# Fitting an antibody Fv to a charged helical surface

A helical surface crowded with arginine and glutamate poses a problem of balance: a binder must cover the nonpolar side chains scattered across it without stranding the charges in between. The target here is a DUF465 domain-containing protein from Mesorhizobium sp. NZP2298, and the binder is an antibody Fv. All structures and binding effects described are computed, and none has been measured.

Target sequence: MRGRSWIKALRQDEARLVRARIAELERNLTAASPARGRQQRQEAGHELRNAKLRLERLQECIASIP

Starting design: VH: QVQLQQSGAELVRPGTSVKVSCKASGYTFTNLLMEWIKQRPGQGLEWIGVINPSNGDTNYNEKFRVKATLTADKSSSTAYMQLSSLTSDDSAVYFCARSGYDYWGQGTLVTVSA VL: DIVMTQAAPSVPVTPGESVSISCRSSKSLVDSHGNTYLFWFLQRPGQSPQVLIYRLSLRFSGVPDRFSGSGSGTAFTLRISRVEAEDVGVYYCMQNYTSSRTFGSGTRLEIK

A model of the two together, with the target as the first chain:
Amino acid sequence: MRGRSWIKALRQDEARLVRARIAELERNLTAASPARGRQQRQEAGHELRNAKLRLERLQECIASIP
Amino acid sequence: QVQLQQSGAELVRPGTSVKVSCKASGYTFTNLLMEWIKQRPGQGLEWIGVINPSNGDTNYNEKFRVKATLTADKSSSTAYMQLSSLTSDDSAVYFCARSGYDYWGQGTLVTVSA
Amino acid sequence: DIVMTQAAPSVPVTPGESVSISCRSSKSLVDSHGNTYLFWFLQRPGQSPQVLIYRLSLRFSGVPDRFSGSGSGTAFTLRISRVEAEDVGVYYCMQNYTSSRTFGSGTRLEIK
């Protein structure tokens, strides 16, 4: 077993985890009520954007591994 | 609903072998890697190795390459770790965890007693 | 192997206060795409470890926002604000930048 193939498999598994987190964050924002604070909505939106950026960078890493 | 259920505690003698199981449920067993981690009493965590359940390929921490053998049975969705030539240094709790570390088994205590 | 160092074996805290737990790696954990392969775990007494933070600063599902991770390529911090009694336990950093994962030695969070 070569280290590069193990790294690719590991990154693919991590990508599945990040996708699940993104789906959760999207559900939370859709379920947010007007009773929730404005700051809480802003923090959730920032976290979602950050998670999406992290997924993109991880997908670039996966694509670069033979 | 994802669950990793490990086999029960083992009390074994030096020089023998032991096989710990980790049964997966609530997800497709072959879709994710399975990892094994050692924790001696009152000590930190040590990575043992990883198995790809879809094809049986393994990758080990060099420290454990001779000590541990990882296998997987797709039909029962169960990962196994066998420890050989047991010594007191092998007395520990052993965890399985699926890749991503979002689910861990409950741990299996192995006690090697002369 | 990449050595992960947690210099403080324990950190005392008063409930309601904030605390930081430090971790250093012997090698950069940042790849050419900007990914940082650093995890934080909590192990409460008698329990399996649980992931808190992955990829430097991304909180795992269900982890309160009072937990946050930050750092550079070799120096990392887990910050816990408004510490609660249920936060006690041992905190581990871990790298999976290489195919051979390594953990820090752990930092025990103790209530004063």

Binder residues are prefixed HC (heavy chain) or LC (light chain) and numbered sequentially along each chain; residues without a prefix belong to the target. Each trial modifies the current lead, the best design up to that point, and is compared with it.

## Around Trp6 and Leu17

The first trial, HC I51Y, leaves predicted binding essentially unchanged. Both isoleucine and tyrosine only graze Trp6, so the ring appears to add little. The backbone hydrogen bond from HC Asn31 to Arg16 is lost, and the starting design remains the current lead.

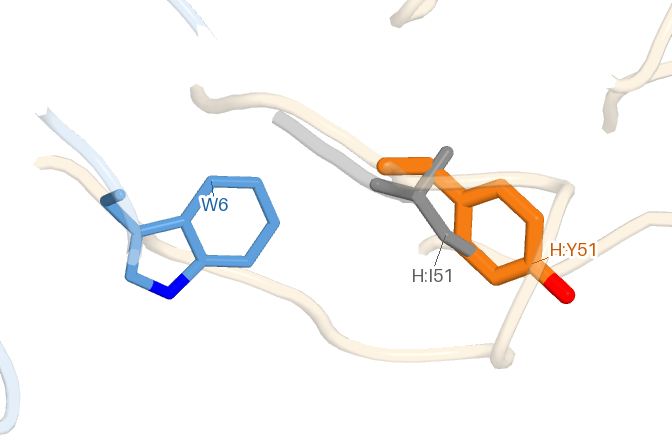
HC I51Y beside Trp6, with the old side chain gray, the new one orange and target residues blue, as in all close-ups. In every panel, a dashed line is a polar contact in that particular model; some don't hold up in repeat predictions, and the text doesn't count them.

With HC L32Y and HC G100F, predicted affinity falls sharply. HC Leu32 rests against Asp13 and Arg16, whereas tyrosine keeps only Arg16. The phenylalanine reaches Glu14 and Leu17, where glycine made little contact, but HC Asp102 loses Leu17. The added bulk may displace existing packing, though neither mutation can be blamed alone.

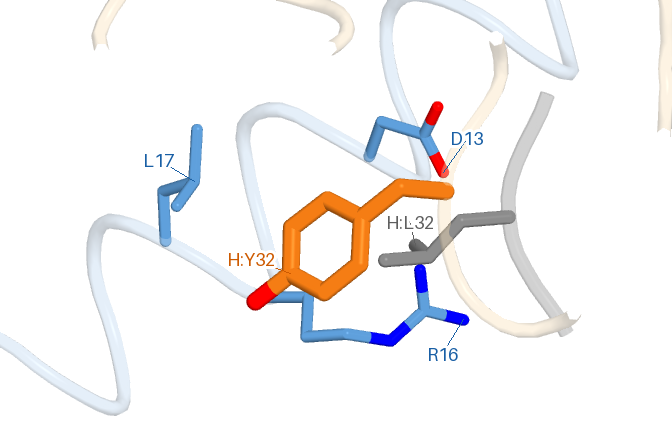
HC L32Y with Asp13, Arg16 and Leu17.

LC F60W is expected to help, and it enters the current lead. Both rings lie against Leu17; the broader indole probably covers this nonpolar side chain more fully.

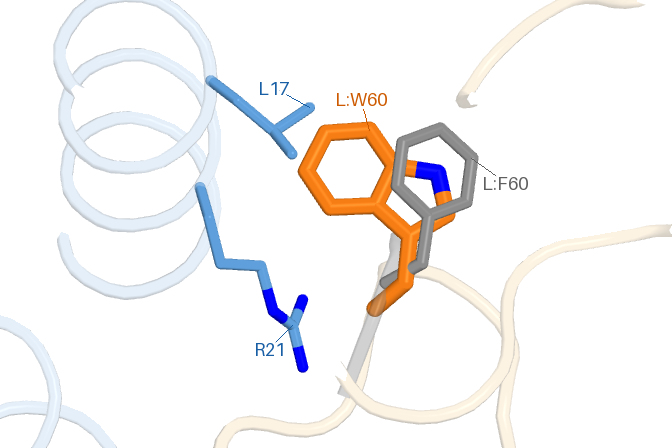
LC F60W with Leu17 and Arg21.

## Arg11 and the edges of the site

Predicted binding is much weaker with LC Y37W and LC Y97Q. Tryptophan touches Arg11, Glu14 and Leu58 but lacks the hydrogen bond that LC Tyr37 made to Arg11. Glutamine at LC 97 also loses its predecessor's backbone hydrogen bond to that arginine. An oversized ring, a disturbed backbone or both could be responsible.

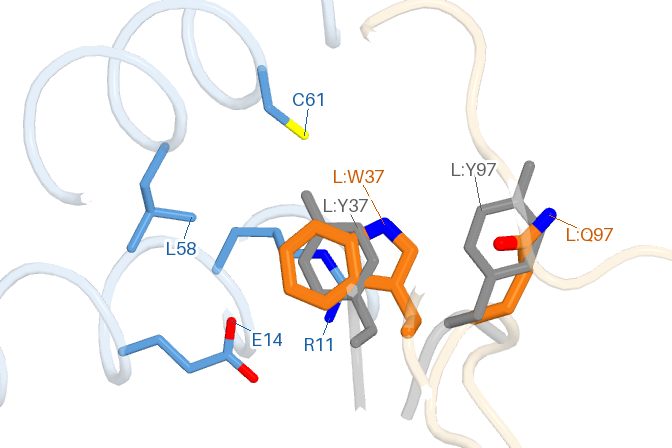
LC Y37W and LC Y97Q with Arg11, Glu14, Leu58 and Cys61.

Predicted affinity rises with LC H33F and LC S99T, and both are carried forward. Phenylalanine retains the histidine's contacts with Glu60 and Cys61 and replaces its hydrogen bond to Ser64 with packing. Threonine adds Trp6 to the serine's contact with Ile7. Extra nonpolar contact plausibly explains the gain, but the two contributions cannot be separated.

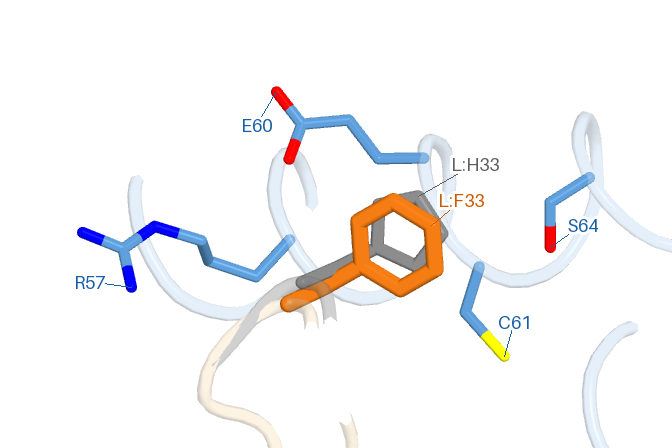
LC H33F with Arg57, Glu60, Cys61 and Ser64.

HC N59W has no appreciable effect on predicted binding and is set aside. Asparagine already contacts Trp6, and tryptophan extends to Arg2 and Gly3, near a terminus that may be too flexible to reward packing.

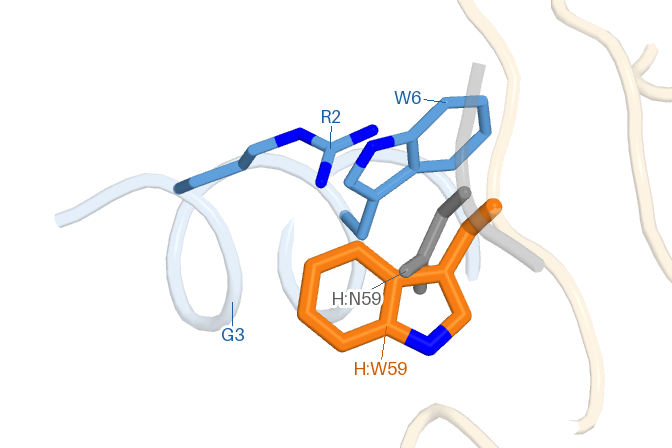
HC N59W with Arg2, Gly3 and Trp6.

Together, LC S61Q and LC Y97W are expected to hurt. The short serine hydrogen-bonds to Glu24, whereas glutamine merely lies against it. The tryptophan preserves the backbone bond to Arg11, but elsewhere LC Trp60 loses a contact with Arg21. These losses may account for the decline.

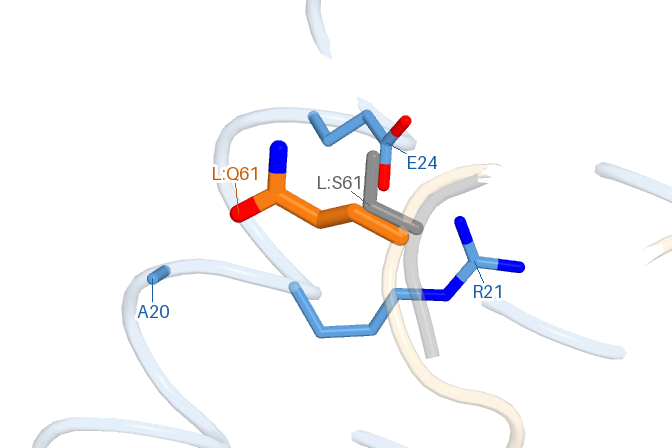
LC S61Q with Ala20, Arg21 and Glu24.

LC Y37F with LC N96I gives stronger predicted binding, and the pair joins the current lead. Phenylalanine gives up the hydrogen bond to Arg11 but stays against it and reaches Leu58. Isoleucine keeps the backbone bond to Arg11, leaves Leu10, and packs against Glu14 where asparagine formed a hydrogen bond. HC Leu33 now touches Leu10. The carbon portions of the charged side chains seem to serve as packing surfaces, although neither mutation is tested alone.

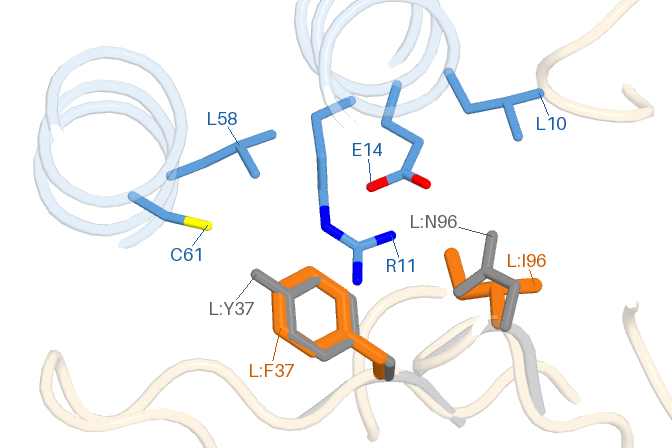
LC Y37F and LC N96I with Leu10, Arg11, Glu14, Leu58 and Cys61.

## Glu14 and the segment from Arg54 to Leu58

Predicted affinity holds steady with LC N35V and LC R55I, so neither is adopted. Valine stays against Arg57 but cannot make the asparagine's hydrogen bonds to the backbone of Arg57 and Leu58. Isoleucine removes a positive charge near Arg54 and packs against that residue, while losing Leu58 and a hydrogen bond to the Arg54 backbone. Reduced repulsion may offset the lost bonds.

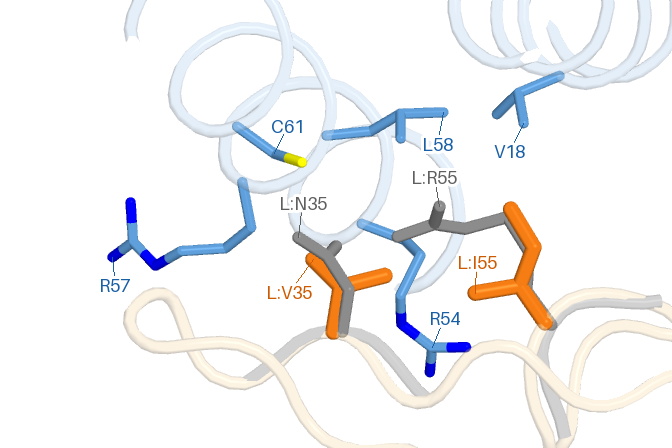
LC R55I and LC N35V with Val18, Arg54, Arg57, Leu58 and Cys61.

HC G100Y with LC R55Q weakens predicted binding. Tyrosine fills space beside Asp13, Glu14 and Leu17, and both new side chains hydrogen-bond to Glu14. However, glutamine loses the arginine's contact with Leu58, and HC Leu33 loses Ala9, Leu10 and its backbone bond to Asp13. Bulk at HC 100 again seems to come at a neighbor's expense.

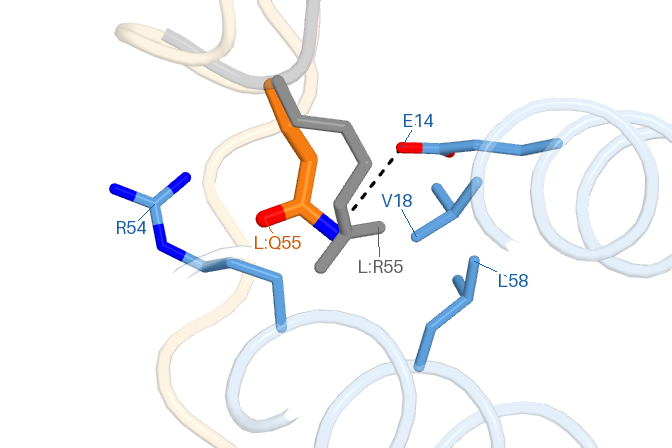
LC R55Q with Glu14, Val18, Arg54 and Leu58.

LC N35H alone is expected to hurt considerably. Histidine keeps the hydrogen bonds to the backbone of Arg57 and Leu58 and adds packing against Arg54 and Leu58, while LC Arg55 loses its bond to the Arg54 backbone. The ring may crowd the site, but the contacts do not explain so large a drop.

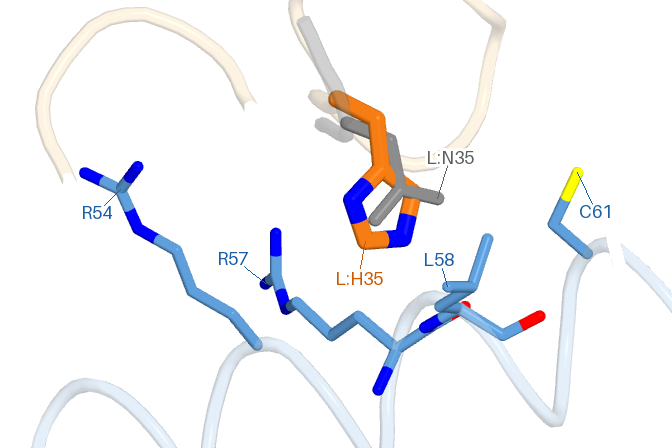
LC N35H with Arg54, Arg57, Leu58 and Cys61.

## The Trp6 to Val18 face and its flank

Predicted affinity falls with HC L33F and LC I96Q. Phenylalanine keeps the leucine's contacts with Trp6, Ala9 and Leu10 but loses both packing and the backbone bond at Asp13. Glutamine retains the backbone bond to Arg11 without the isoleucine's packing against Glu14. Either change could loosen the fit along this helix.

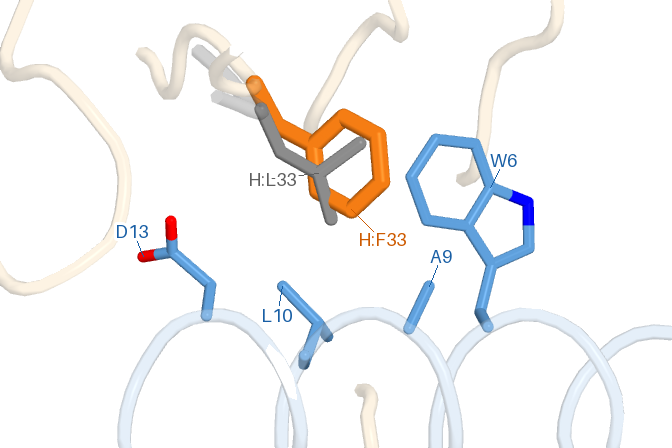
HC L33F with Trp6, Ala9, Leu10 and Asp13.

HC N59W, tried again on the updated lead, once more leaves predicted binding level. As before, it adds Arg2 and Gly3 to the Trp6 contact without apparent benefit.

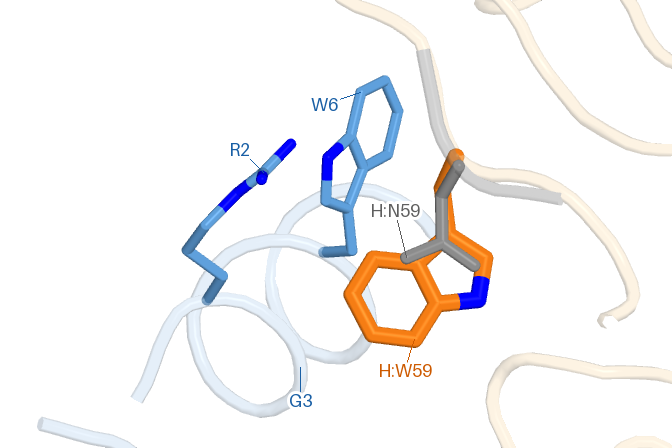
HC N59W on the updated lead, with Arg2, Gly3 and Trp6.

LC F37G with LC T98I makes predicted binding far weaker. Glycine removes the ring that lay against Arg11 and Leu58, while the replaced threonine only brushed Ile7. Loss of the ring is a plausible cause, but the variant cannot be placed reliably on the target, so its contacts are unknown.

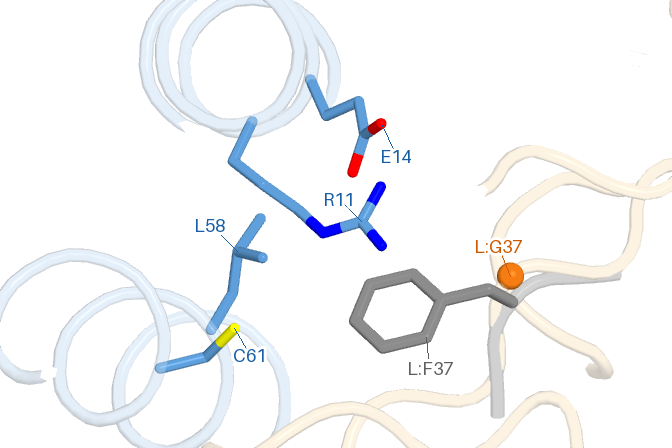
LC F37G laid onto the earlier design's pose, with Arg11, Glu14, Leu58 and Cys61.

A steep fall in predicted affinity accompanies HC G100W and LC Y54M. Tryptophan spreads over Leu10, Asp13, Glu14 and Leu17 and hydrogen-bonds to the Leu10 backbone. Yet LC Ile96 and LC Arg101 lose Glu14, and methionine makes no stable contact where LC Tyr54 covered Leu17, Val18 and Arg21. The new contacts apparently cannot replace the old.

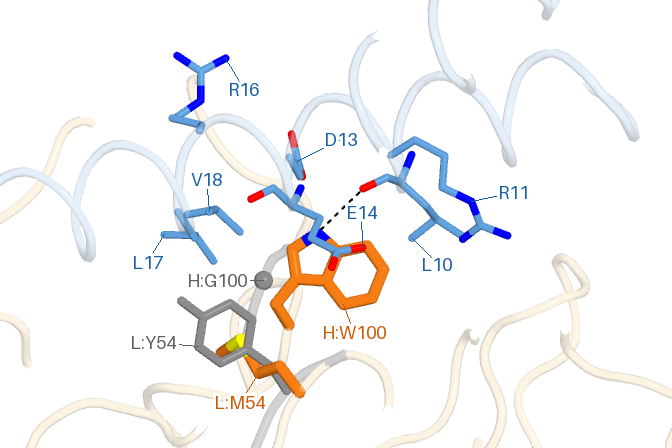
HC G100W and LC Y54M with Leu10, Arg11, Asp13, Glu14, Arg16, Leu17 and Val18.

On its own, HC L33F is also expected to hurt. This time the ring retains all of the leucine's contacts, but HC Leu32 and HC Ser99 lose their packing against Asp13, and HC Asp102 loses Leu17. Although other contacts form, the larger side chain appears to shift the surrounding loops unfavorably.

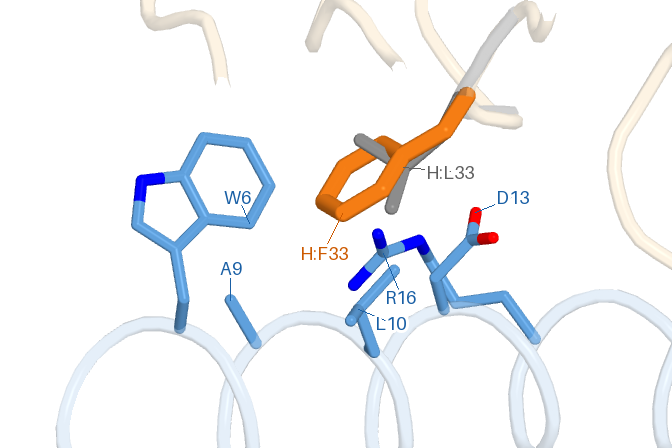
HC L33F with Trp6, Ala9, Leu10, Asp13 and Arg16, the old binder laid onto the new pose.

Predicted binding is weaker with LC F37D and LC Y97L. Aspartate forms a salt bridge with Arg11 but surrenders the ring's packing against Arg11 and Leu58, while leucine keeps the backbone bond to Arg11. LC Arg55 gains a salt bridge with Glu14 but also approaches the like charge of Arg11. Charge pairing may be a poor substitute for packing here, though LC Y97L could contribute.

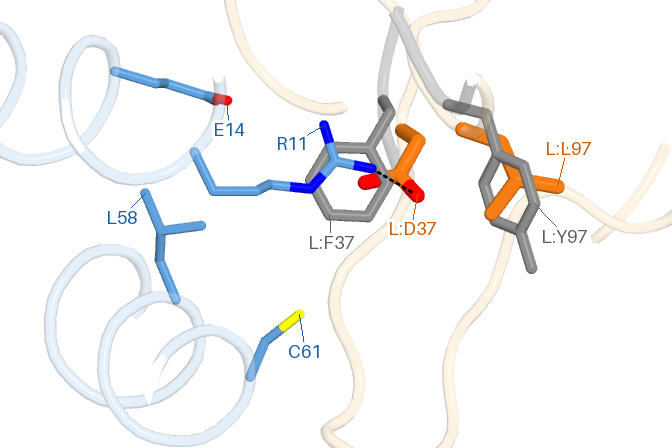
LC F37D and LC Y97L with Arg11, Glu14, Leu58 and Cys61.

LC N35W with LC Y54R is expected to hurt severely. A bulky ring replaces the asparagine bonded to the backbone of Arg57 and Leu58, and a positive charge replaces the tyrosine over Leu17, Val18 and Arg21. Crowding and repulsion are both possible, but no dependable model of the complex emerges to show either.

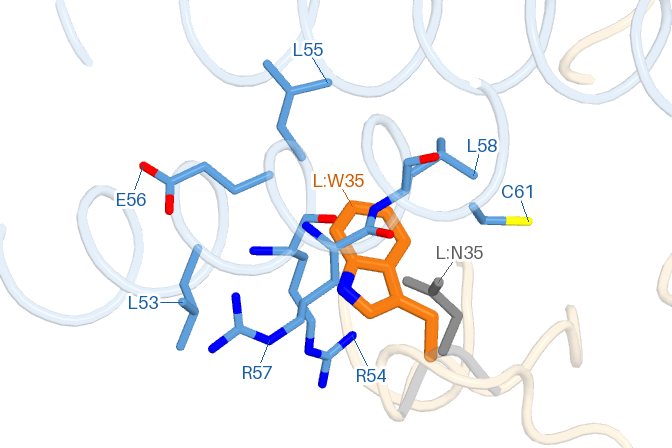
LC N35W laid onto the earlier design's pose, with target residues Leu53 through Leu58 and Cys61.

## The interface as a whole

The best design carries LC H33F, Y37F, F60W, N96I and S99T, with the HC unchanged. Its predicted binding is much stronger than that of the starting design, and its interface is modelled with confidence.

Final design: VH: QVQLQQSGAELVRPGTSVKVSCKASGYTFTNLLMEWIKQRPGQGLEWIGVINPSNGDTNYNEKFRVKATLTADKSSSTAYMQLSSLTSDDSAVYFCARSGYDYWGQGTLVTVSA VL: DIVMTQAAPSVPVTPGESVSISCRSSKSLVDSFGNTFLFWFLQRPGQSPQVLIYRLSLRWSGVPDRFSGSGSGTAFTLRISRVEAEDVGVYYCMQIYTTSRTFGSGTRLEIK

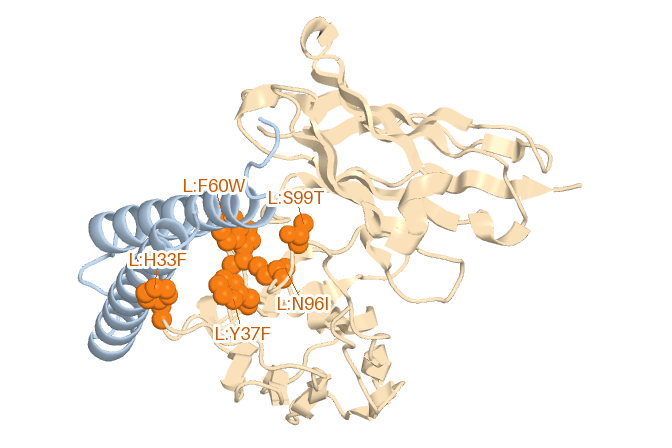
The final complex, with the target pale blue, the binder pale orange and side chains that differ from the start as orange spheres.

The predictions favor well-sized nonpolar side chains laid against this charged surface. On the LC, these are tryptophan at 60 over Leu17 and Arg21, phenylalanine at 37 against Arg11 and Leu58, phenylalanine at 33 by Cys61, isoleucine at 96 against Glu14, and threonine at 99 near Leu10. Only the tryptophan's benefit is isolated. The predictions also favor keeping HC Leu33 along the stretch from Trp6 to Asp13 and, on the evidence of paired mutations, LC Tyr54 over Leu17 and Val18, LC Tyr97 at Arg11, and LC Ser61 bonded to Glu24. Salt bridges from HC Asp102 to Arg16, LC Arg59 to Glu47 and LC Arg101 to Glu14 complete the modelled interface but are not tested directly.

What the predictions disfavor is mostly misplaced bulk: rings at LC 35, where a compact side chain fits, and phenylalanine at HC 33. Every pair that puts an aromatic residue in place of HC Gly100, or replaces LC 37 with tryptophan, glycine or aspartate, also weakens predicted binding. New contacts appear worthwhile only when the surrounding fit survives them.